# Refining a minibinder against translation initiation factor IF-2 subunit alpha

The target is translation initiation factor IF-2 subunit alpha from Thermoprotei, and the binder is a helical protein of 77 residues.

Target sequence: MVLRRKKIPDVGDLVVATVMKIFDYGAYVKLDEYKDLEAYLPWSEITTRHFKDIREVLRENQKIVAKVIRVDRKKSPPAIDISSKRVRPEEQRNKIIEWKRLQKAHNILELLAQKTGKSIEEIYNEVGWKLEDKYMEIMRGLEEIAMRGVEAALEAGIRKDLAEPLFEIVKKHVEIKKVSITGILSLKTASPDGINRIKEILSTIYQTAIEQLKNEGGKVSIYSVGAPRYRIELEGYEYKTLEKALSISLSKGQEKAMKLQVEFSFERK

Starting design: SDEEIIMFFVFNLEFLKNFAEVFEDPEDLFDDNMFDDFGFSDYFDEEEFKEIMEALKSGDIDEDEFEELLEEILERQ

Predicted starting complex, target first:
């Protein structure tokens, strides 16, 4: 069972819930991400579709994705209402992805708990939530460790006696999917010193891209594919980061090309 | 009853389409216990659910087509 640091969800949060009891006018659910918390799913909040019997659309022990619409913190335990009807398809998809990643991270942390003889609660405190603090998501932190080794764990403040066995588990169990973007630069000039001008522009692009990707462990490659064409490849782990790096690098390269009177164009592949 | 199962799954068609998109490889669903977590094992075995997931991945199946698929699968049980 995954553990969350936050003990009570906020209004607007998406949650995974298990249907516990169905009544004529709604259902009680367990919030799977929040220990011992229950919530209420009113009839009117289940779906926009018409139905005669709530059991046409809900079953006991079913997991659902729902949005928190009310939290009354003045009660003990807090009164929480949810809605499955208000979950947009894109939000539902993103929550399923998040939950899959939480389950995967939890399984890795369980392996670490077994290997070190520590409780899962201690491993969340000493590892999981430190990764969340540093890398925004536990699974993202585990991926950083797979990519950069023990140093990524130490940077999150994880003790060396946990960081080393964590890396060994991560190496075996976390598959890192690299992503890349590719494009073709066209750099043309009739100038007698055109080769030197082109080298200067390419160096500017390369150095800018390396600087943009240094904290992500990204790679940059630029090579000729036959004058006047040069291939640029950025490799990393997130398309958004690579696209930003490419955009900034092309902007800097274009400025340099204008100053050196070199014709500049770019085609994304 | 078979009809109640079919109605329940048809009401949840959009959820199931999203679920199928997230699990491009059905083995990820079974390896990660997601099949059991969402309660699908109560109604269909793994091979039956793989058939359902493959049909949903096109994204084009409508409620009538989905109902027919479920009828065929349940008849084979």

All structures and binding changes described here are computational predictions, not experimental observations.

The binder's first helix supplies much of the interface. Its Phe8 lies against target Val57, Leu58, Arg59 and Gln62, while its Phe15, Phe19 and Val22 gather around Ile96 on a target helix. From the binder's third helix, Phe38 reaches target Lys63 and Trp99. Binder Glu21, Asp28 and Glu63 form salt bridges with target Arg93, Lys100 and Arg49, respectively.

Each trial mutates the parent sequence, meaning the best design so far, and is judged against it.

## Trial 1: F38W

Binder Phe38 rests against target Lys63 and Trp99. With F38W, predicted binding improves. Tryptophan keeps both contacts and adds target Val16, so its larger ring probably fills the space between the target's strands and helix more fully. This variant becomes the parent sequence.

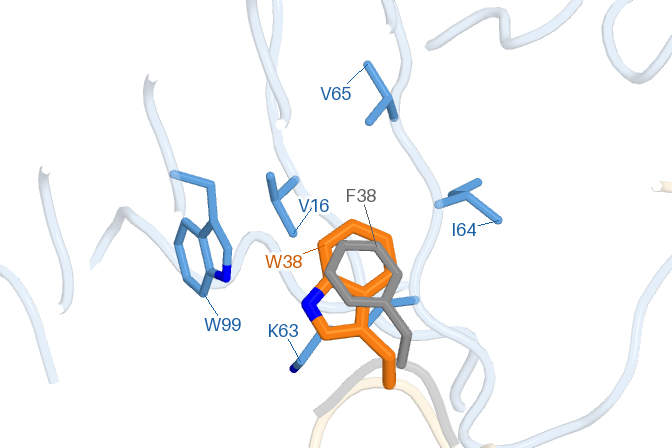
F38W beside target Val16, Lys63 and Trp99, with the old side chain gray, the new one orange and target residues blue. Dashes in these pictures mark polar contacts in a single prediction; the text follows the consensus of the predictions, so the two can differ.

## Trial 2: F11N + D28E

Binder Phe11, in helix 1, touches target Thr47, Arg49 and Val57, and Asp28, in helix 2, pairs with target Lys100. Compared with the parent sequence, the double mutant shows a gain in predicted affinity.

Asn11 hydrogen-bonds to target Arg49 and the backbone of Glu56, while the longer Glu28 reaches both Lys100 and Lys104 on the target. Better polar pairing at either site could explain the gain. Both mutations are carried forward.

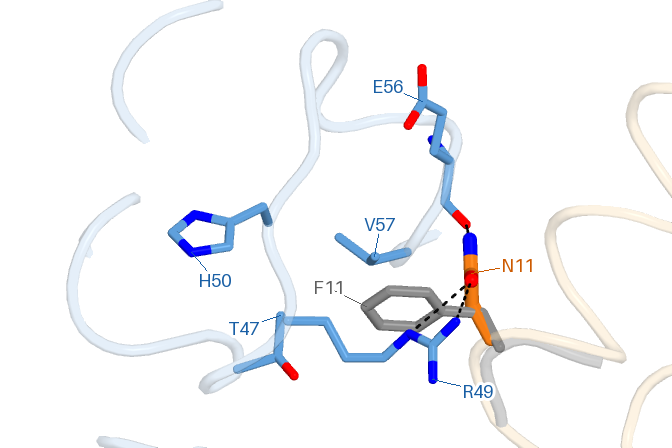
F11N with target Thr47, Arg49, Glu56 and Val57.

## Trial 3: N11Q + V22W

In helix 1, binder Asn11 bonds to target Arg49 and Glu56, and Val22 sits against target Ile96 and Ile97. Adding these mutations should make binding far weaker.

Gln11 keeps Arg49 but trades the Glu56 backbone for that of target His50. Trp22 moves toward target Gln92 and Arg93, and binder Asn18 loses its hydrogen bonds to target Pro89 and Gln92. The bulky ring may crowd this region, though either mutation could be responsible. Neither is kept.

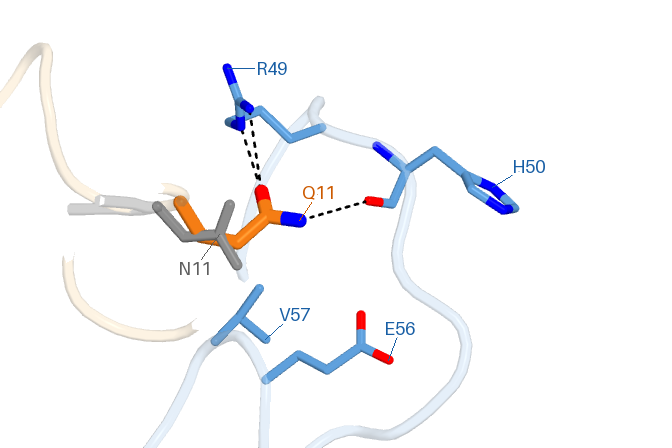
N11Q with target Arg49, His50, Glu56 and Val57.

## Trial 4: E4S + D32N

Binder Glu4, early in helix 1, only grazes target Arg59, and Asp32, in helix 2, brushes target Lys104 and Asn107. The variant is predicted to keep about the same affinity. Ser4 hydrogen-bonds to Arg59, but binder Tyr43 loses its own bond to that arginine, perhaps an even exchange. The parent sequence stays.

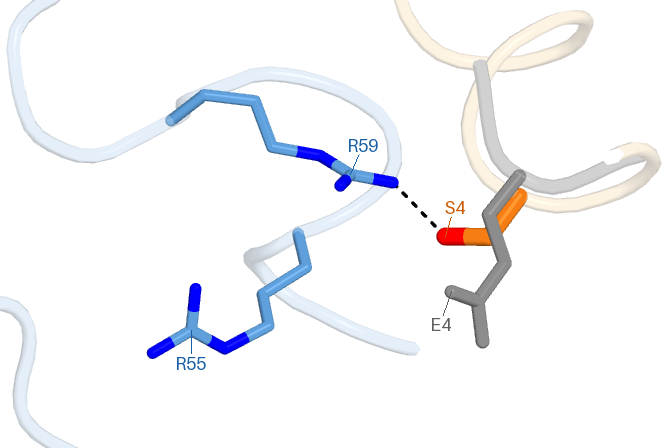
E4S with target Arg55 and Arg59.

## Trial 5: E4D

This mutation shortens binder Glu4, at the edge of target Arg59, while preserving its charge. The model says E4D leaves the interface about as strong as before. Asp4 makes the same marginal contact, suggesting that little depends on this side chain. It is not adopted.

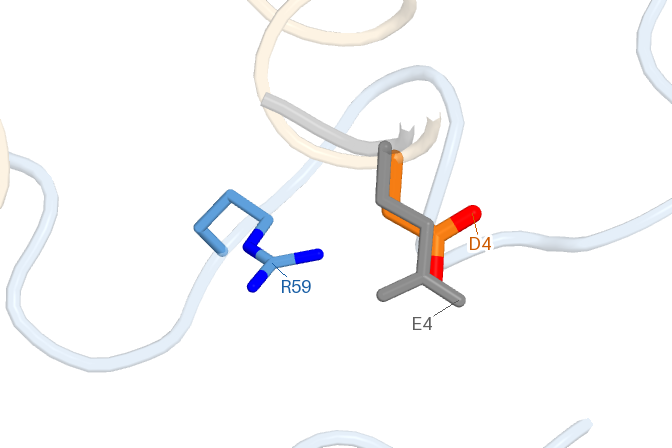
E4D with target Arg59.

## Trial 6: M7A + W38F

Binder Met7, in helix 1, leans on target Glu56, and Trp38 contacts target Val16, Lys63 and Trp99. With both made smaller, predicted binding suffers.

Ala7 scarcely reaches Glu56, and Phe38 gives up Val16. Undoing the first trial's gain probably explains at least part of the loss, while the cost of M7A alone is unknown. Both are dropped.

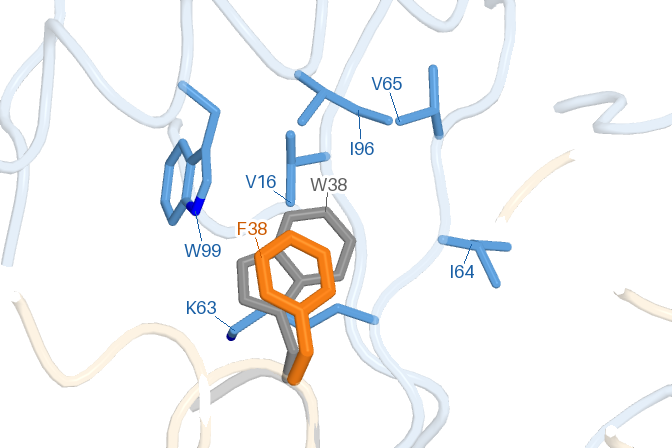
W38F with target Val16, Lys63 and Trp99.

## Trial 7: W38E

Here a carboxylate replaces the binder ring that lies against target Val16, Lys63 and Trp99. Relative to the parent sequence, this binder shows a large loss of computed affinity.

Glu38 finds no lasting contact, the binder shifts position, and its Phe8 leaves target Val57 and Leu58. The aromatic ring appears to anchor the whole arrangement, a job an acid cannot do even with a lysine nearby. Trp38 stays.

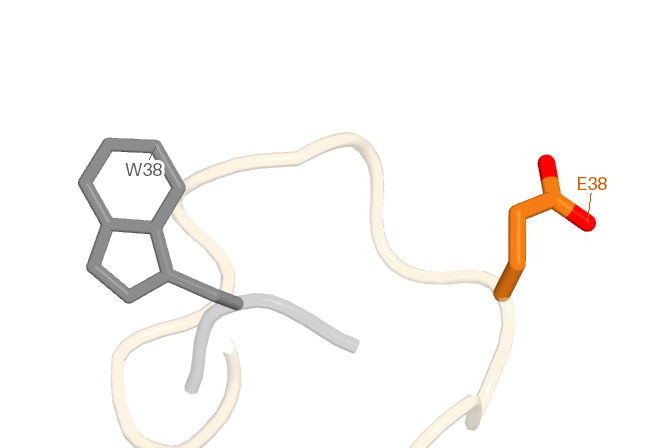
W38E, with the parent binder laid onto the variant's pose.

## Trial 8: E14L + Y43R

Binder Glu14, in helix 1, lightly touches target Gln92, and loop residue Tyr43 hydrogen-bonds to target Arg59. Introducing this pair is expected to weaken binding.

Leu14 remains peripheral, Arg43 has no stable partner, and binder Asn12 loses its bond to the backbone of target Val57. Placing a positive charge near Arg59 is a plausible cause, but it is not tested alone. The parent sequence is unchanged.

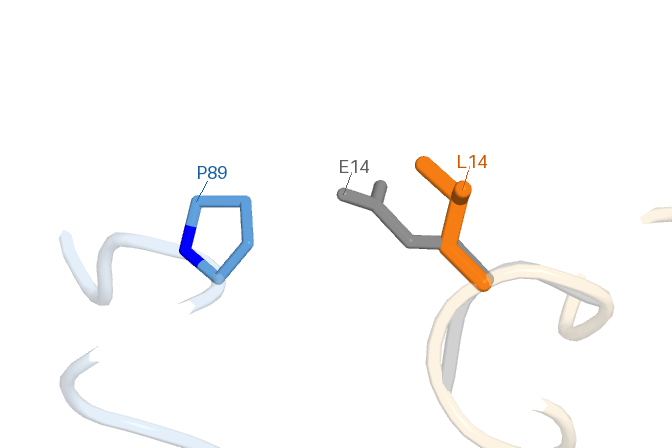
E14L with target Pro89.

## Trial 9: F23L + E28D

Binder loop residue Phe23 lies against target Lys100, and Glu28 pairs with target Lys100 and Lys104. The variant roughly retains its predicted affinity.

Leu23 falls out of steady contact and Asp28 pairs only with Lys100, but binder Asp32 now bridges both lysines. Neighboring acids seem able to cover for one another here. Neither mutation is carried forward.

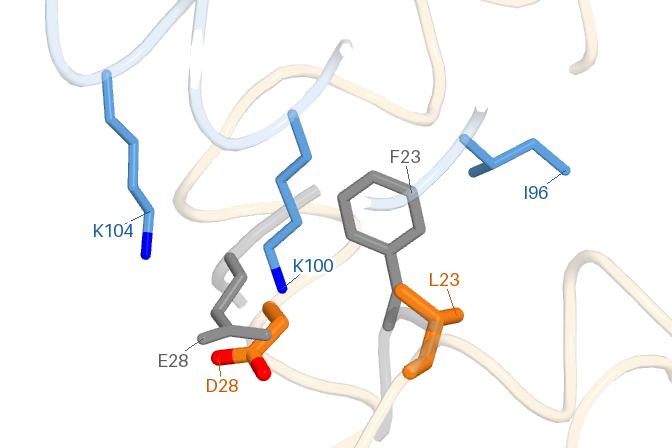
F23L and E28D with target Ile96, Lys100 and Lys104.

## Trial 10: E4D + F8L

Binder Glu4 skims target Arg59, while Phe8 covers target Val57, Leu58, Arg59 and Gln62. According to the model, these mutations leave binding essentially intact.

Asp4 makes no persistent contact, and Leu8 keeps all the ring's partners except Gln62. A smaller hydrophobic side chain apparently suffices for this patch. The parent sequence remains in place.

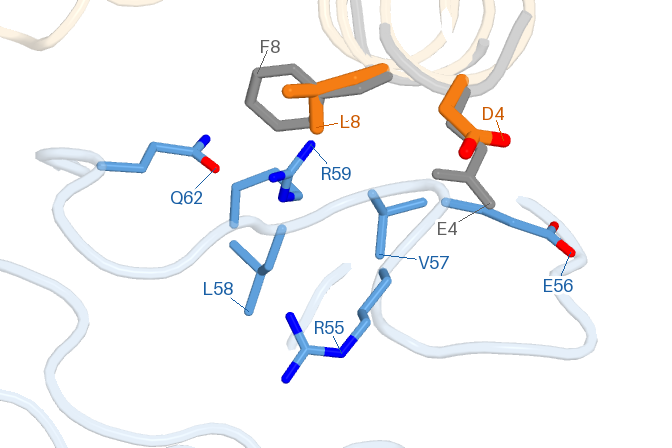
E4D and F8L with target Val57, Leu58, Arg59 and Gln62.

## Trial 11: M34K

In the parent sequence, binder Met34 of helix 3 rests on target Lys100 and Gln103. With M34K, modelled binding worsens.

Lys34 only brushes target Gln103 and Asn107, and binder Glu28 loses its salt bridge to target Lys104. A positive charge probably sits poorly against this lysine-rich target helix. The mutation is discarded.

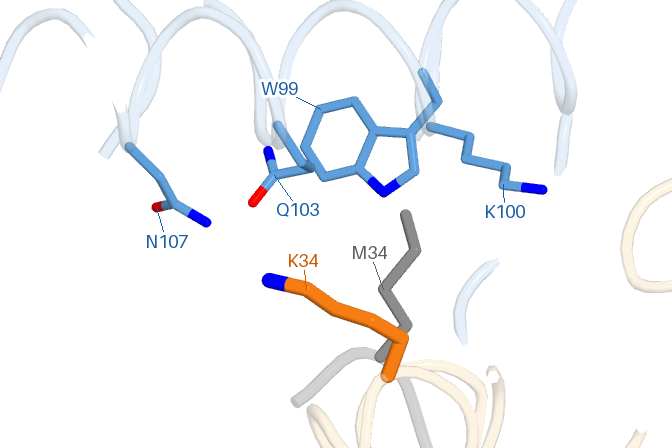
M34K with target Trp99, Lys100, Gln103 and Asn107.

## Trial 12: F8E + N18Y

Binder Phe8 covers the patch around target Val57 and Leu58, and Asn18, farther along helix 1, hydrogen-bonds to target Gln92, Arg93 and the Pro89 backbone. Against the parent sequence, predicted affinity falls sharply.

The model cannot place this binder reliably, so contacts offer no explanation. Burying a charge at position 8 or replacing a compact amide at position 18 could each be costly. Neither change is kept.

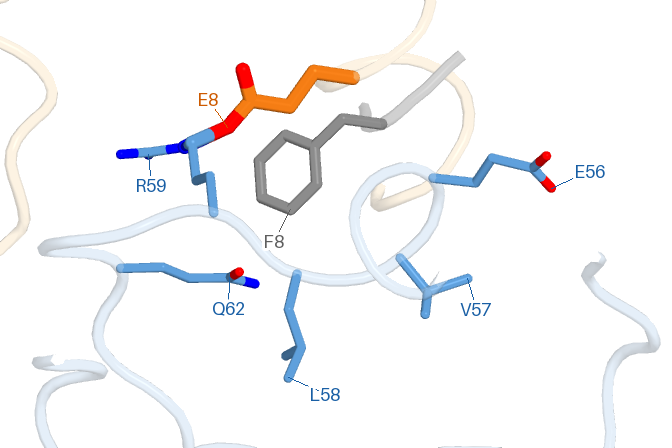
F8E with target Val57, Leu58, Arg59 and Gln62.

## Trial 13: M7K + V22W

Binder Met7 touches target Glu56, and Val22 nestles against target Ile96 and Ile97. Together, these mutations are expected to make binding much weaker.

Lys7 still touches Glu56, while Trp22 lies on target Arg93 and Ile96 and loses Ile97. Both variants containing V22W fare badly, which suggests that tryptophan is too large here, although each carries another mutation. The parent sequence stays.

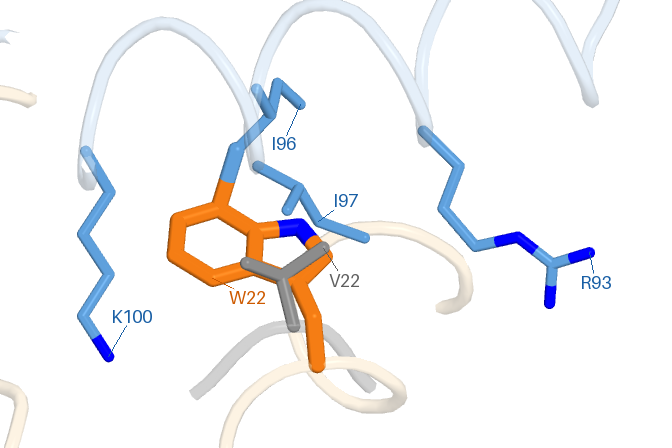
V22W with target Arg93, Ile96, Ile97 and Lys100.

## Trial 14: F8Y + F40Y

Each mutation adds a hydroxyl to a binder ring. Phe8 contacts target Val57, Leu58, Arg59 and Gln62, whereas loop residue Phe40 has no consistent target partner. The variant gains predicted affinity.

Tyr8 keeps the same neighbors and Tyr40 just reaches Gln62. Binder Glu4 and Asp32 gain salt bridges to target Arg59 and Lys104, respectively. The hydroxyls may suit the patch's polar rim, but the contacts do not reveal which matters. Both join the parent sequence.

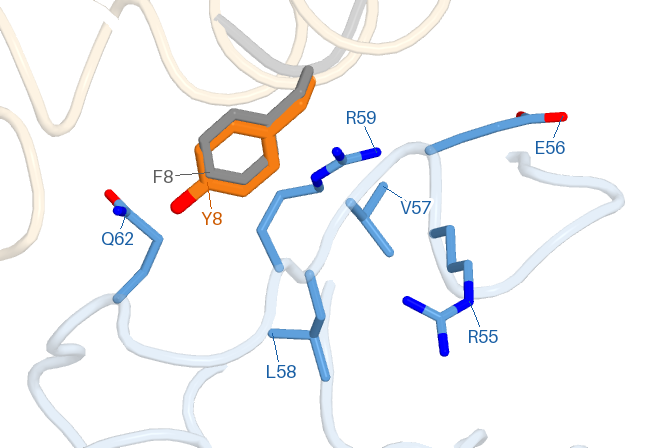
F8Y with target Val57, Leu58, Arg59 and Gln62.

## Trial 15: M34D + D42A

Binder Met34 lies on target Lys100 and Gln103, and loop residue Asp42 grazes target Asn61. The model finds the interface about equally strong with this pair.

Neither new side chain holds a target contact, though binder Tyr40 settles against target Gln62. Methionine's packing seems dispensable, supporting the idea that charge is the trouble with M34K. These mutations are not adopted.

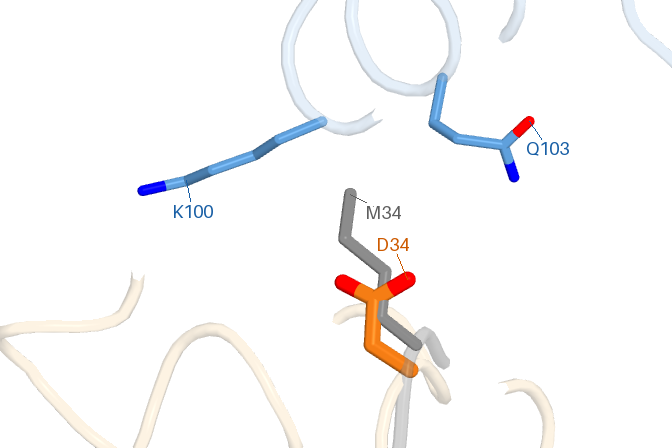
M34D with target Lys100 and Gln103.

## The resulting design

The best design carries F8Y + F11N + D28E + F38W + F40Y. It is predicted to bind far better than the starting design, with a confidently modelled interface.

Final sequence: SDEEIIMYFVNNLEFLKNFAEVFEDPEELFDDNMFDDWGYSDYFDEEEFKEIMEALKSGDIDEDEFEELLEEILERQ

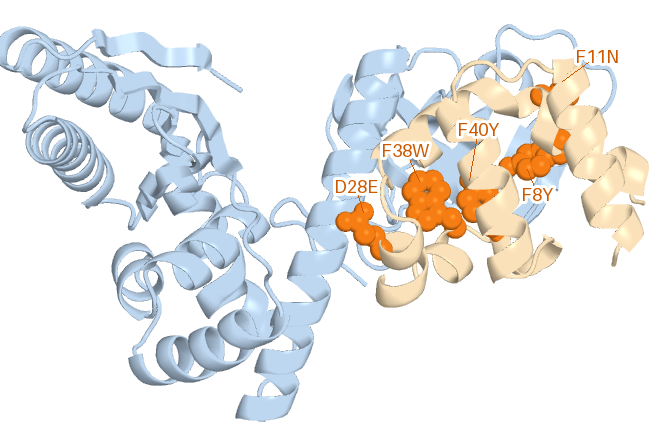
The final complex, with the target pale blue, the binder pale orange and the side chains that differ from the start as orange spheres.

## What this target wants from a binder

The predictions favor hydrophobic packing at three sites. Binder position 38 calls for a large aromatic ring against target Val16, Lys63 and Trp99, with tryptophan ahead of phenylalanine. Position 8 accepts phenylalanine, leucine or tyrosine against target Val57 and Leu58, and the best design pairs Tyr8 with Tyr40. Binder Phe15 and a compact Val22 cover target Ile96.

Around these sites, the favored designs use short amides at binder positions 11 and 18 for hydrogen bonds, and acids facing target Arg49, Arg93, Lys100 and Lys104. Binder position 4 tolerates glutamate, aspartate or serine.

The predictions argue most directly against glutamate at binder position 38 and lysine at 34. Tryptophan at 22, glutamate at 8, tyrosine at 18 and arginine at 43 also look risky, though that evidence comes only from paired mutations.